The target is an ImmA/IrrE family metallo-endopeptidase from Weeksellaceae.

Target sequence: MINYDIERIVNGIIEKTKISKVPVDIETICLNYDISLEPLDADDTLSGFFLVNDNRKKIIGYNKTHSENRVRFTIAHELGHFQLHCKKDQNFFIDKSSKFFRNELSSSGILKQEREANAFAAALLMPINILEKELDKIDNKGDSNEIISKLSKKFKVSEDSMKFRLINLGIIDPN

Starting minibinder: MSAPIIVYPPGLEVEASSSIDVSKLDPNGESLRRIARIIRDVIRRYYGEPPENIILHIGLDDDSKFFAV

Predicted complex (target, then binder):
């Protein structure tokens, strides 16, 4: 299922940064937003993070030991948090040890934000208009596995990411 | 299961989000201490001396835990 608000936001970014080719140049997009990319030497427990400080450099850290495709998705995911969840007026004024302990509601809100960041990353790395053009070039449109394999390589995303994108766009059936 | 981390360093207004595979956290918290060390190093590089402690907020299914590391 497509989140149209997120698709609209991503289309604005694509127009602003003049993206016309795949694989999408996530590094150039970050440069246009004055975001520094910091490679991290981390174990598998950490994929990435973003840091933003009012009026200072914005940073996305990513786990440099992950595959290129995974790193690209991680960066796009963190950019999604910056674009969707970094509210200008929200104070991040945690001064002491325990103020933000929350129960089910906080966990539910956090999971929604993660789904939104994933939808943002998918839309940015696999833009609909470019995806449709590349799909038109494939001869065997009835073979979902071939479509997924060819497009995931062209867009430099995982096959799982491409599969979910195509299902959500209604281009292939689930399973 | 990936759970987001919200980092709350004192005196630094940040929105931090991360993907952590909670199935890979060790029981004695060494992974969280390594993550905090990495975040401190990045803070030091871009913002100056980091706080001594960083509070990690890990959202789990039906509760949240704070870790001062």

Every structure and binding effect here is a computational prediction, with no laboratory measurement behind it.

What does the binder replacement E13R do to predicted binding? It leaves it about unchanged. The loop glutamate sits near the target's D54, another negative charge. Arginine removes that pairing but finds no lasting partner, and the binder docks differently. The starting design remains the baseline.

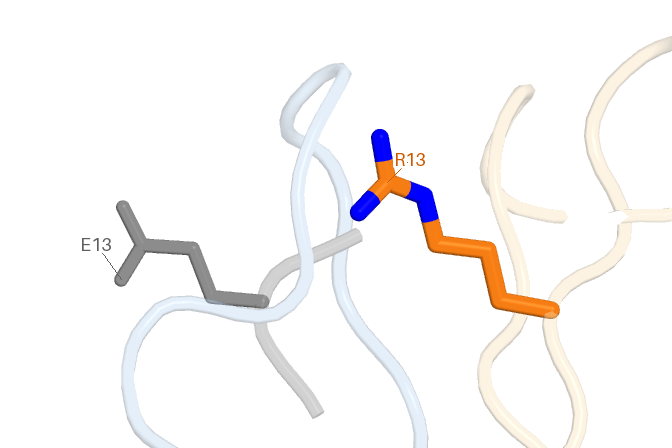
E13R, with the old binder overlaid on the new pose, the old side chain gray and the new one orange; target residues, blue in other close-ups, are too distant to appear. Only one of the repeated predictions is pictured each time, with dashes for its possible hydrogen bonds; only those that persist from model to model count as bonds in the text.

Which way does predicted affinity move with E13D and S18A? Upward. The shorter acid still lies near the target's D54, while alanine, on the binder's second strand, loses serine's faint contact with the target's E78. Binder residues I20 and I35 now rest against the target's T45, and binder I43 meets target L51. This packing may explain the gain, though neither replacement can take sole credit. Both enter the baseline.

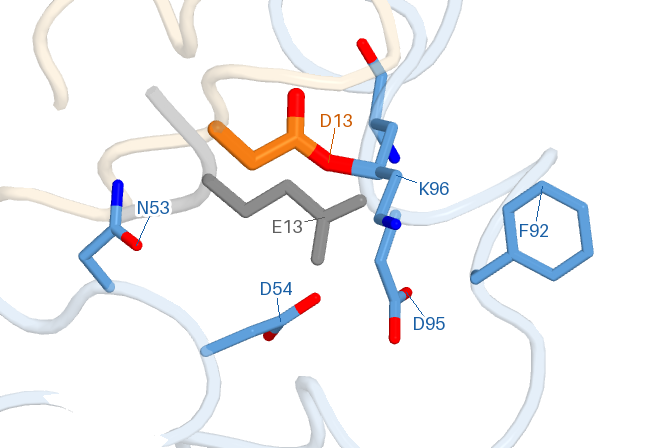
E13D, with target residues including N53, D54 and K96.

Does the variant with S31L and D61W lose predicted affinity? No, it is roughly preserved. On the binder's helix, leucine keeps serine's contact with the target's T45 and adds D43. The loop tryptophan lies against the target's T45, H66 and R70, whereas aspartate only grazes S107 and L111. These contacts belong to a different docking arrangement with no clear advantage, so the baseline stands.

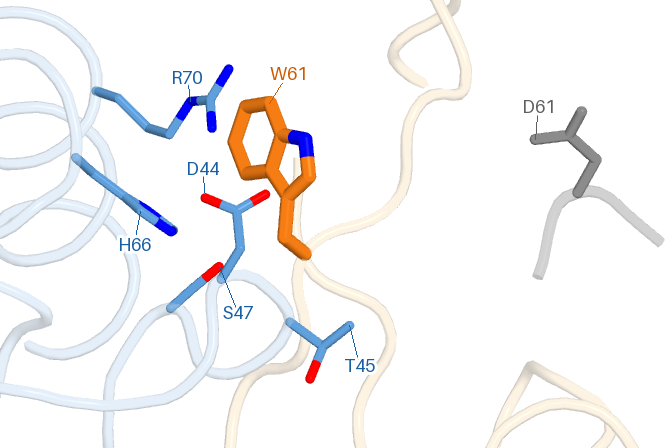
D61W, with the old binder overlaid on the new pose, and target residues including T45, H66 and R70.

Is G59P predicted to be beneficial, detrimental or neutral? Beneficial. The loop glycine hardly reaches the target, while proline settles against its S107 and I110. The ring supplies nonpolar surface and restricts the backbone, either of which could help seat this loop. P59 is carried forward.

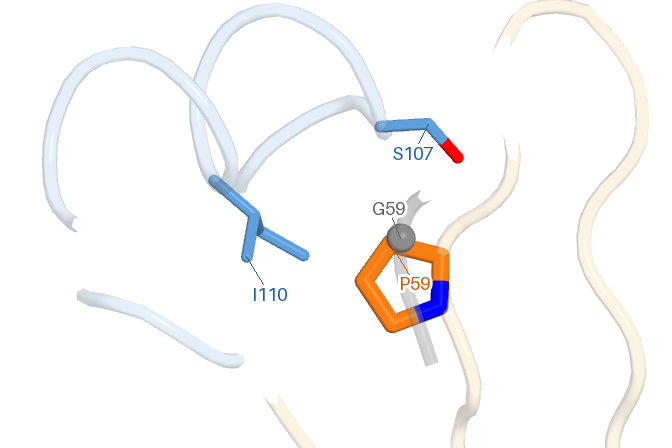
G59P beside the target's S107 and I110.

How does modelled binding fare with Y8T and A18N? It is severely impaired. On the first strand, tyrosine touches the target's N103 and hydrogen-bonds to its backbone, but the shorter threonine holds on to nothing. Asparagine keeps alanine's contact with the target's F49, placing a polar amide beside a nonpolar ring. The binder also shifts. Either replacement could be responsible, and both are dropped.

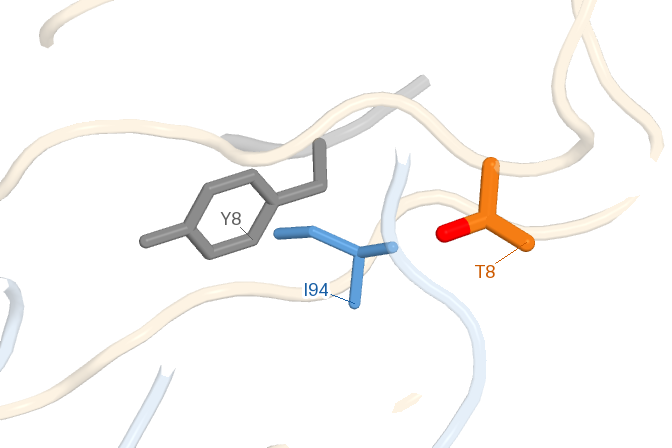
Y8T and the target's I94, with the old binder overlaid on the new pose.

Where do S17W and K24T take computed affinity? Downward. Tryptophan preserves the second strand's backbone hydrogen bond to the target's F50 and also reaches H81 and Q113. In the following loop, threonine hydrogen-bonds to the target's T45 but gives up lysine's salt bridge with D44. The cost may come from the added bulk, the lost charge pair or both. Neither replacement stays.

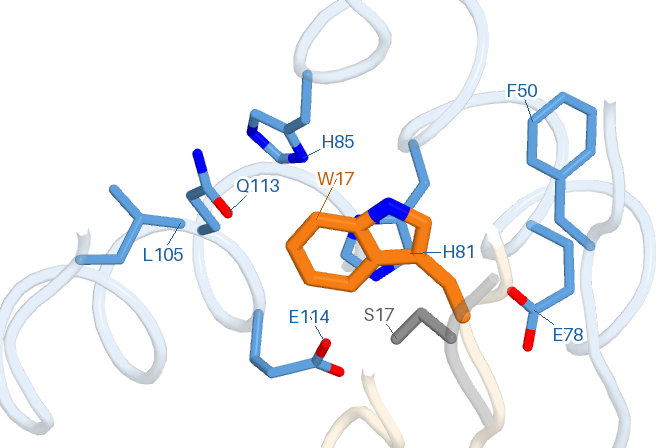
S17W among target residues including F50, H81 and Q113.

Is the Y46F variant expected to lose affinity? No, it holds about steady. Removing this helix residue's hydroxyl ends a hydrogen bond to the target's E38, but the ring still lies against K57 and I59 and now against E38 too. The ring seems to matter more than the hydroxyl. The baseline keeps tyrosine.

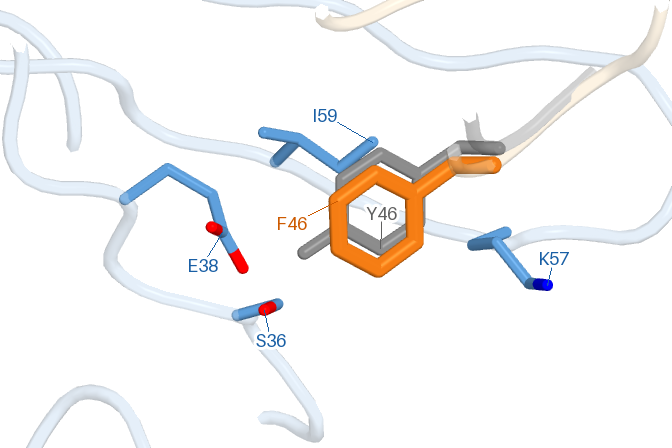
Y46F with the target's S36, E38, K57 and I59.

Does R45E help, hurt or make little difference to predicted binding? It makes little difference. A salt bridge from the helix to the target's E38 gives way to neighbouring negative charges, so the contacts don't explain the tolerance. Perhaps water screens the pair. Arginine stays.

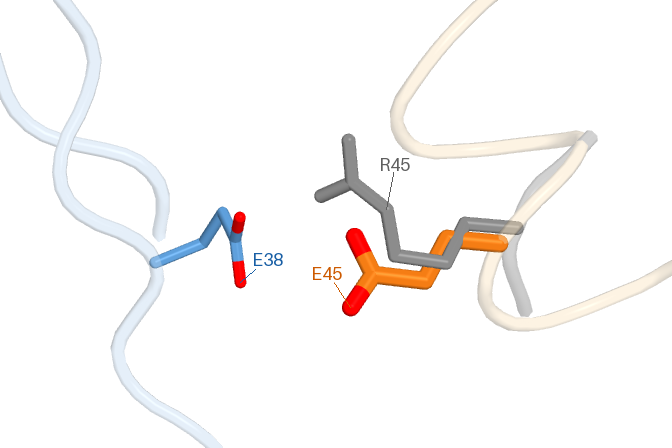
R45E beside the target's E38.

What is the predicted binding outcome of I35Y? Greatly impaired binding. The helix isoleucine makes a nonpolar contact with the target's L46. Tyrosine retains it and adds hydrogen bonds to the target's D43 and T45, yet elsewhere the binder's E15 loses its hold on the target's C86 and K87. The larger ring plausibly disturbs the wider fit, and the baseline keeps I35.

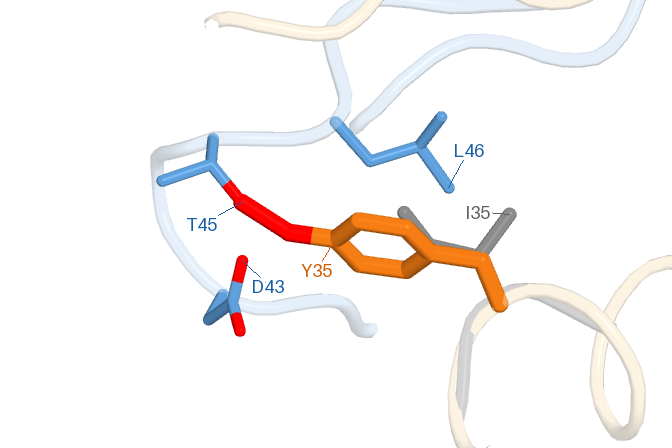
I35Y with the target's D43, T45 and L46.

In which direction does modelled affinity go with D13Y and E15F? It essentially stays put. Tyrosine touches the target's I94, giving up both aspartate's salt bridge to K88 and its unfavourable proximity to D54. On the second strand, phenylalanine keeps the backbone bond to the target's V52 and trades glutamate's hydrogen bond with K87 for packing against F50 and V52. Gains and losses may cancel, and the round leaves the baseline alone.

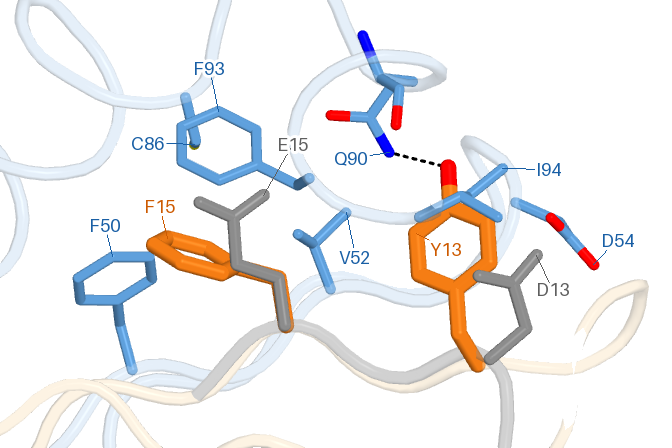
E15F and D13Y, with target residues including F50, V52, C86 and I94.

Does the S31H variant give up predicted affinity? Yes, affinity is lost. The helix serine only brushes the target's D43 and T45, whereas histidine presses against T45. Meanwhile, binder K24 stops packing against target D44, and binder E15 parts from target K87. Extra bulk may be awkward in this arrangement; the leucine tolerated earlier comes with another replacement and a different pose. Serine remains.

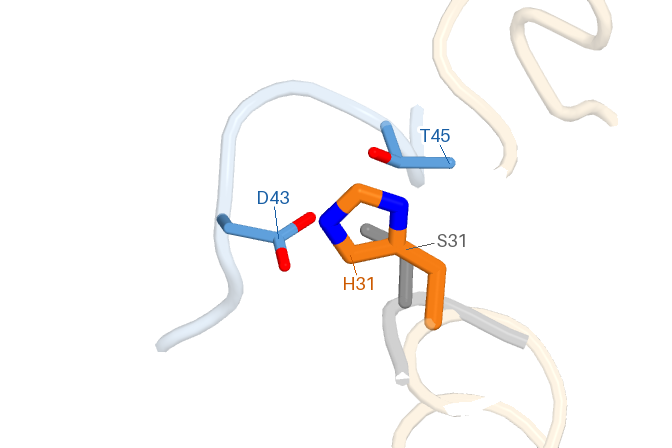
S31H beside the target's D43 and T45.

Which label fits the prediction for D13N: beneficial, detrimental or neutral? Neutral. Asparagine swaps the like-charge pairing with the target's D54 for a hydrogen bond and adds a backbone hydrogen bond with N53, but forfeits the salt bridge to K88. That looks like an even trade, and the baseline retains D13.

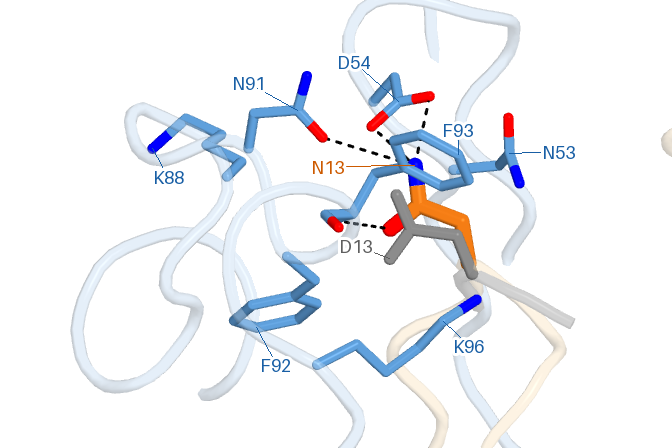
D13N among target residues including N53, D54 and K88.

What happens to computed binding with P4S and Y47L? It improves. On the first strand, serine gives up proline's packing against the target's I110 and L111 but gains a hydrogen bond to E114. On the helix, leucine loses tyrosine's hydrogen bonds to the target backbone while still nestling against L51, N53 and K57. A hydroxyl may suit the acidic partner, or leucine may fit its patch more easily; this round cannot separate them. Both join the baseline.

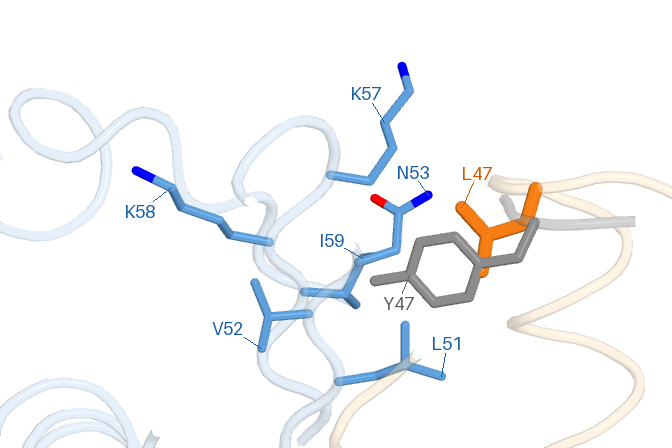
Y47L with target residues including L51, N53 and K57.

Which way does S17V send predicted affinity? Sharply downward. The backbone bond to the target's F50 survives and valine adds packing there, but the binder's E15 loses its hydrogen bond to the target's K87. These changes hardly account for so large a drop. Since the tryptophan variant also fares poorly, this site may prefer something small and polar. Serine is kept.

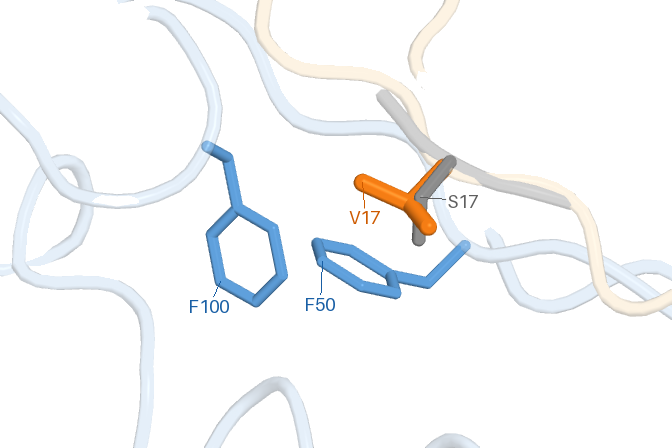
S17V with the target's F50 and F100.

Does the variant with I6R and E15L lose modelled affinity? Yes, it does. On the first strand, arginine exchanges isoleucine's packing against the target's R102 for a hydrogen bond to Q113. Leucine gains contact with the target's F50 and V52 but cannot make glutamate's hydrogen bond to the K87 backbone. Either exchange could be costly, and neither is adopted.

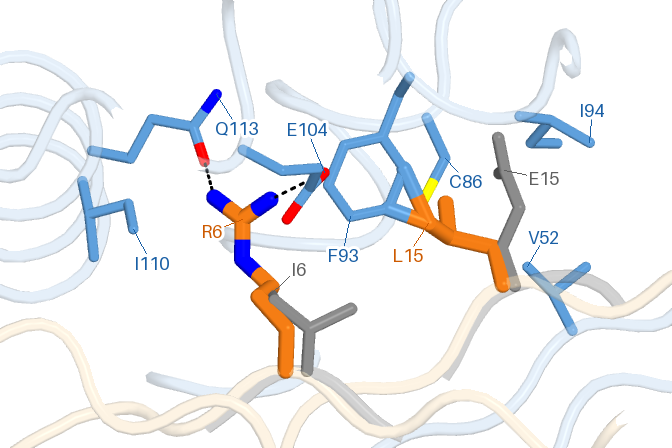
E15L and I6R, with target residues including V52, C86 and Q113.

Is E15L alone beneficial, detrimental or neutral in the prediction? Detrimental, even without I6R. Leucine lies against the target's F50, V52, C86 and F93, which apparently fails to repay the lost K87 hydrogen bond. That bond is not indispensable, since phenylalanine is tolerated here alongside D13Y. The baseline keeps glutamate.

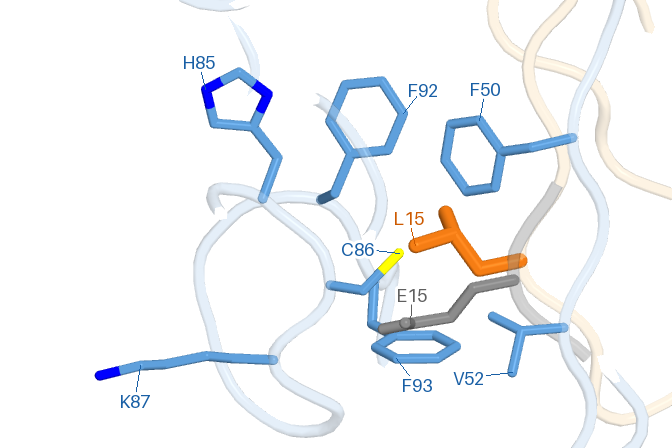
E15L among target residues including F50, V52, C86, K87 and F93.

How does predicted binding respond to S64T? It is essentially unchanged. The loop serine has no persistent target contact, and threonine only skims the target's S107. An extra methyl group probably has little to offer this far out, and the baseline stands.

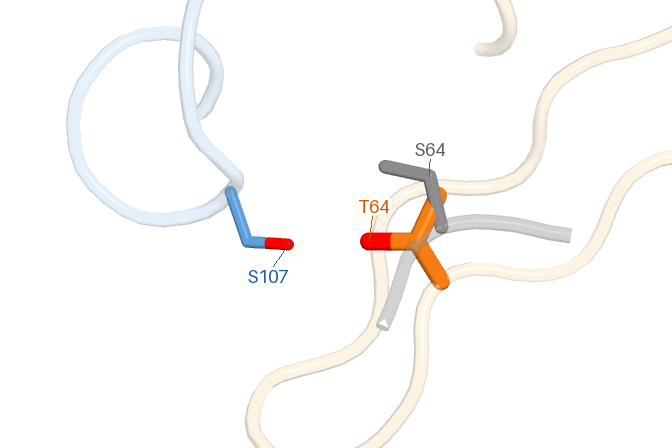
S64T near the target's S107.

The best design overall carries P4S, E13D, S18A, Y47L and G59P. It is predicted to bind far better than the starting design, with a confidently modelled interface.

Final sequence: MSASIIVYPPGLDVEASASIDVSKLDPNGESLRRIARIIRDVIRRYLGEPPENIILHIPLDDDSKFFAV

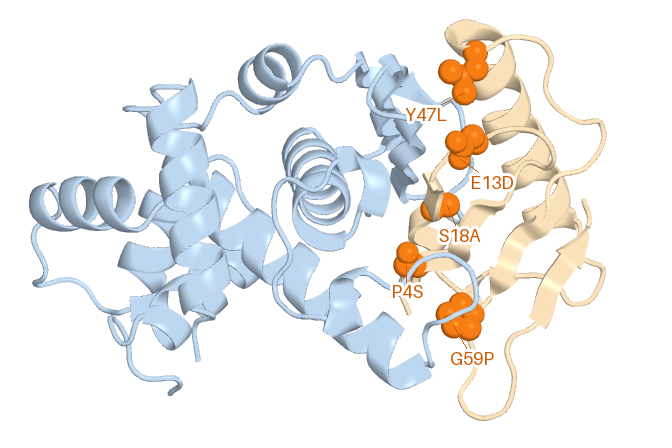
The whole final complex, with the target pale blue, the binder pale orange and side chains that differ from the start as orange spheres.

The predictions favor a binder whose second strand pairs with the target's backbone, using binder positions 15, 17, 19 and 21 along the target stretch from T45 to V52. On that strand, they prefer glutamate to leucine at 15 and small side chains in the middle: serine at 17 and, less certainly, alanine at 18.

The binder's helix covers the target's L40, L46, F49 and L51 with aliphatic side chains at 38, 42, 43 and 47, supported by isoleucine at 35 and an aromatic ring at 46. Proline at binder position 59 suits the target's I110. The binder's S4, Y8 and K24 offer a hydroxyl, a ring and a positive charge that look useful, though each is tested only in a paired replacement. Charge at binder positions 13 and 45 seems to matter little.

The replacements to avoid are valine at 17 and tyrosine at 35 above all, followed by histidine at 31 and leucine at 15. Each adds local contact with the target, yet weakens predicted binding.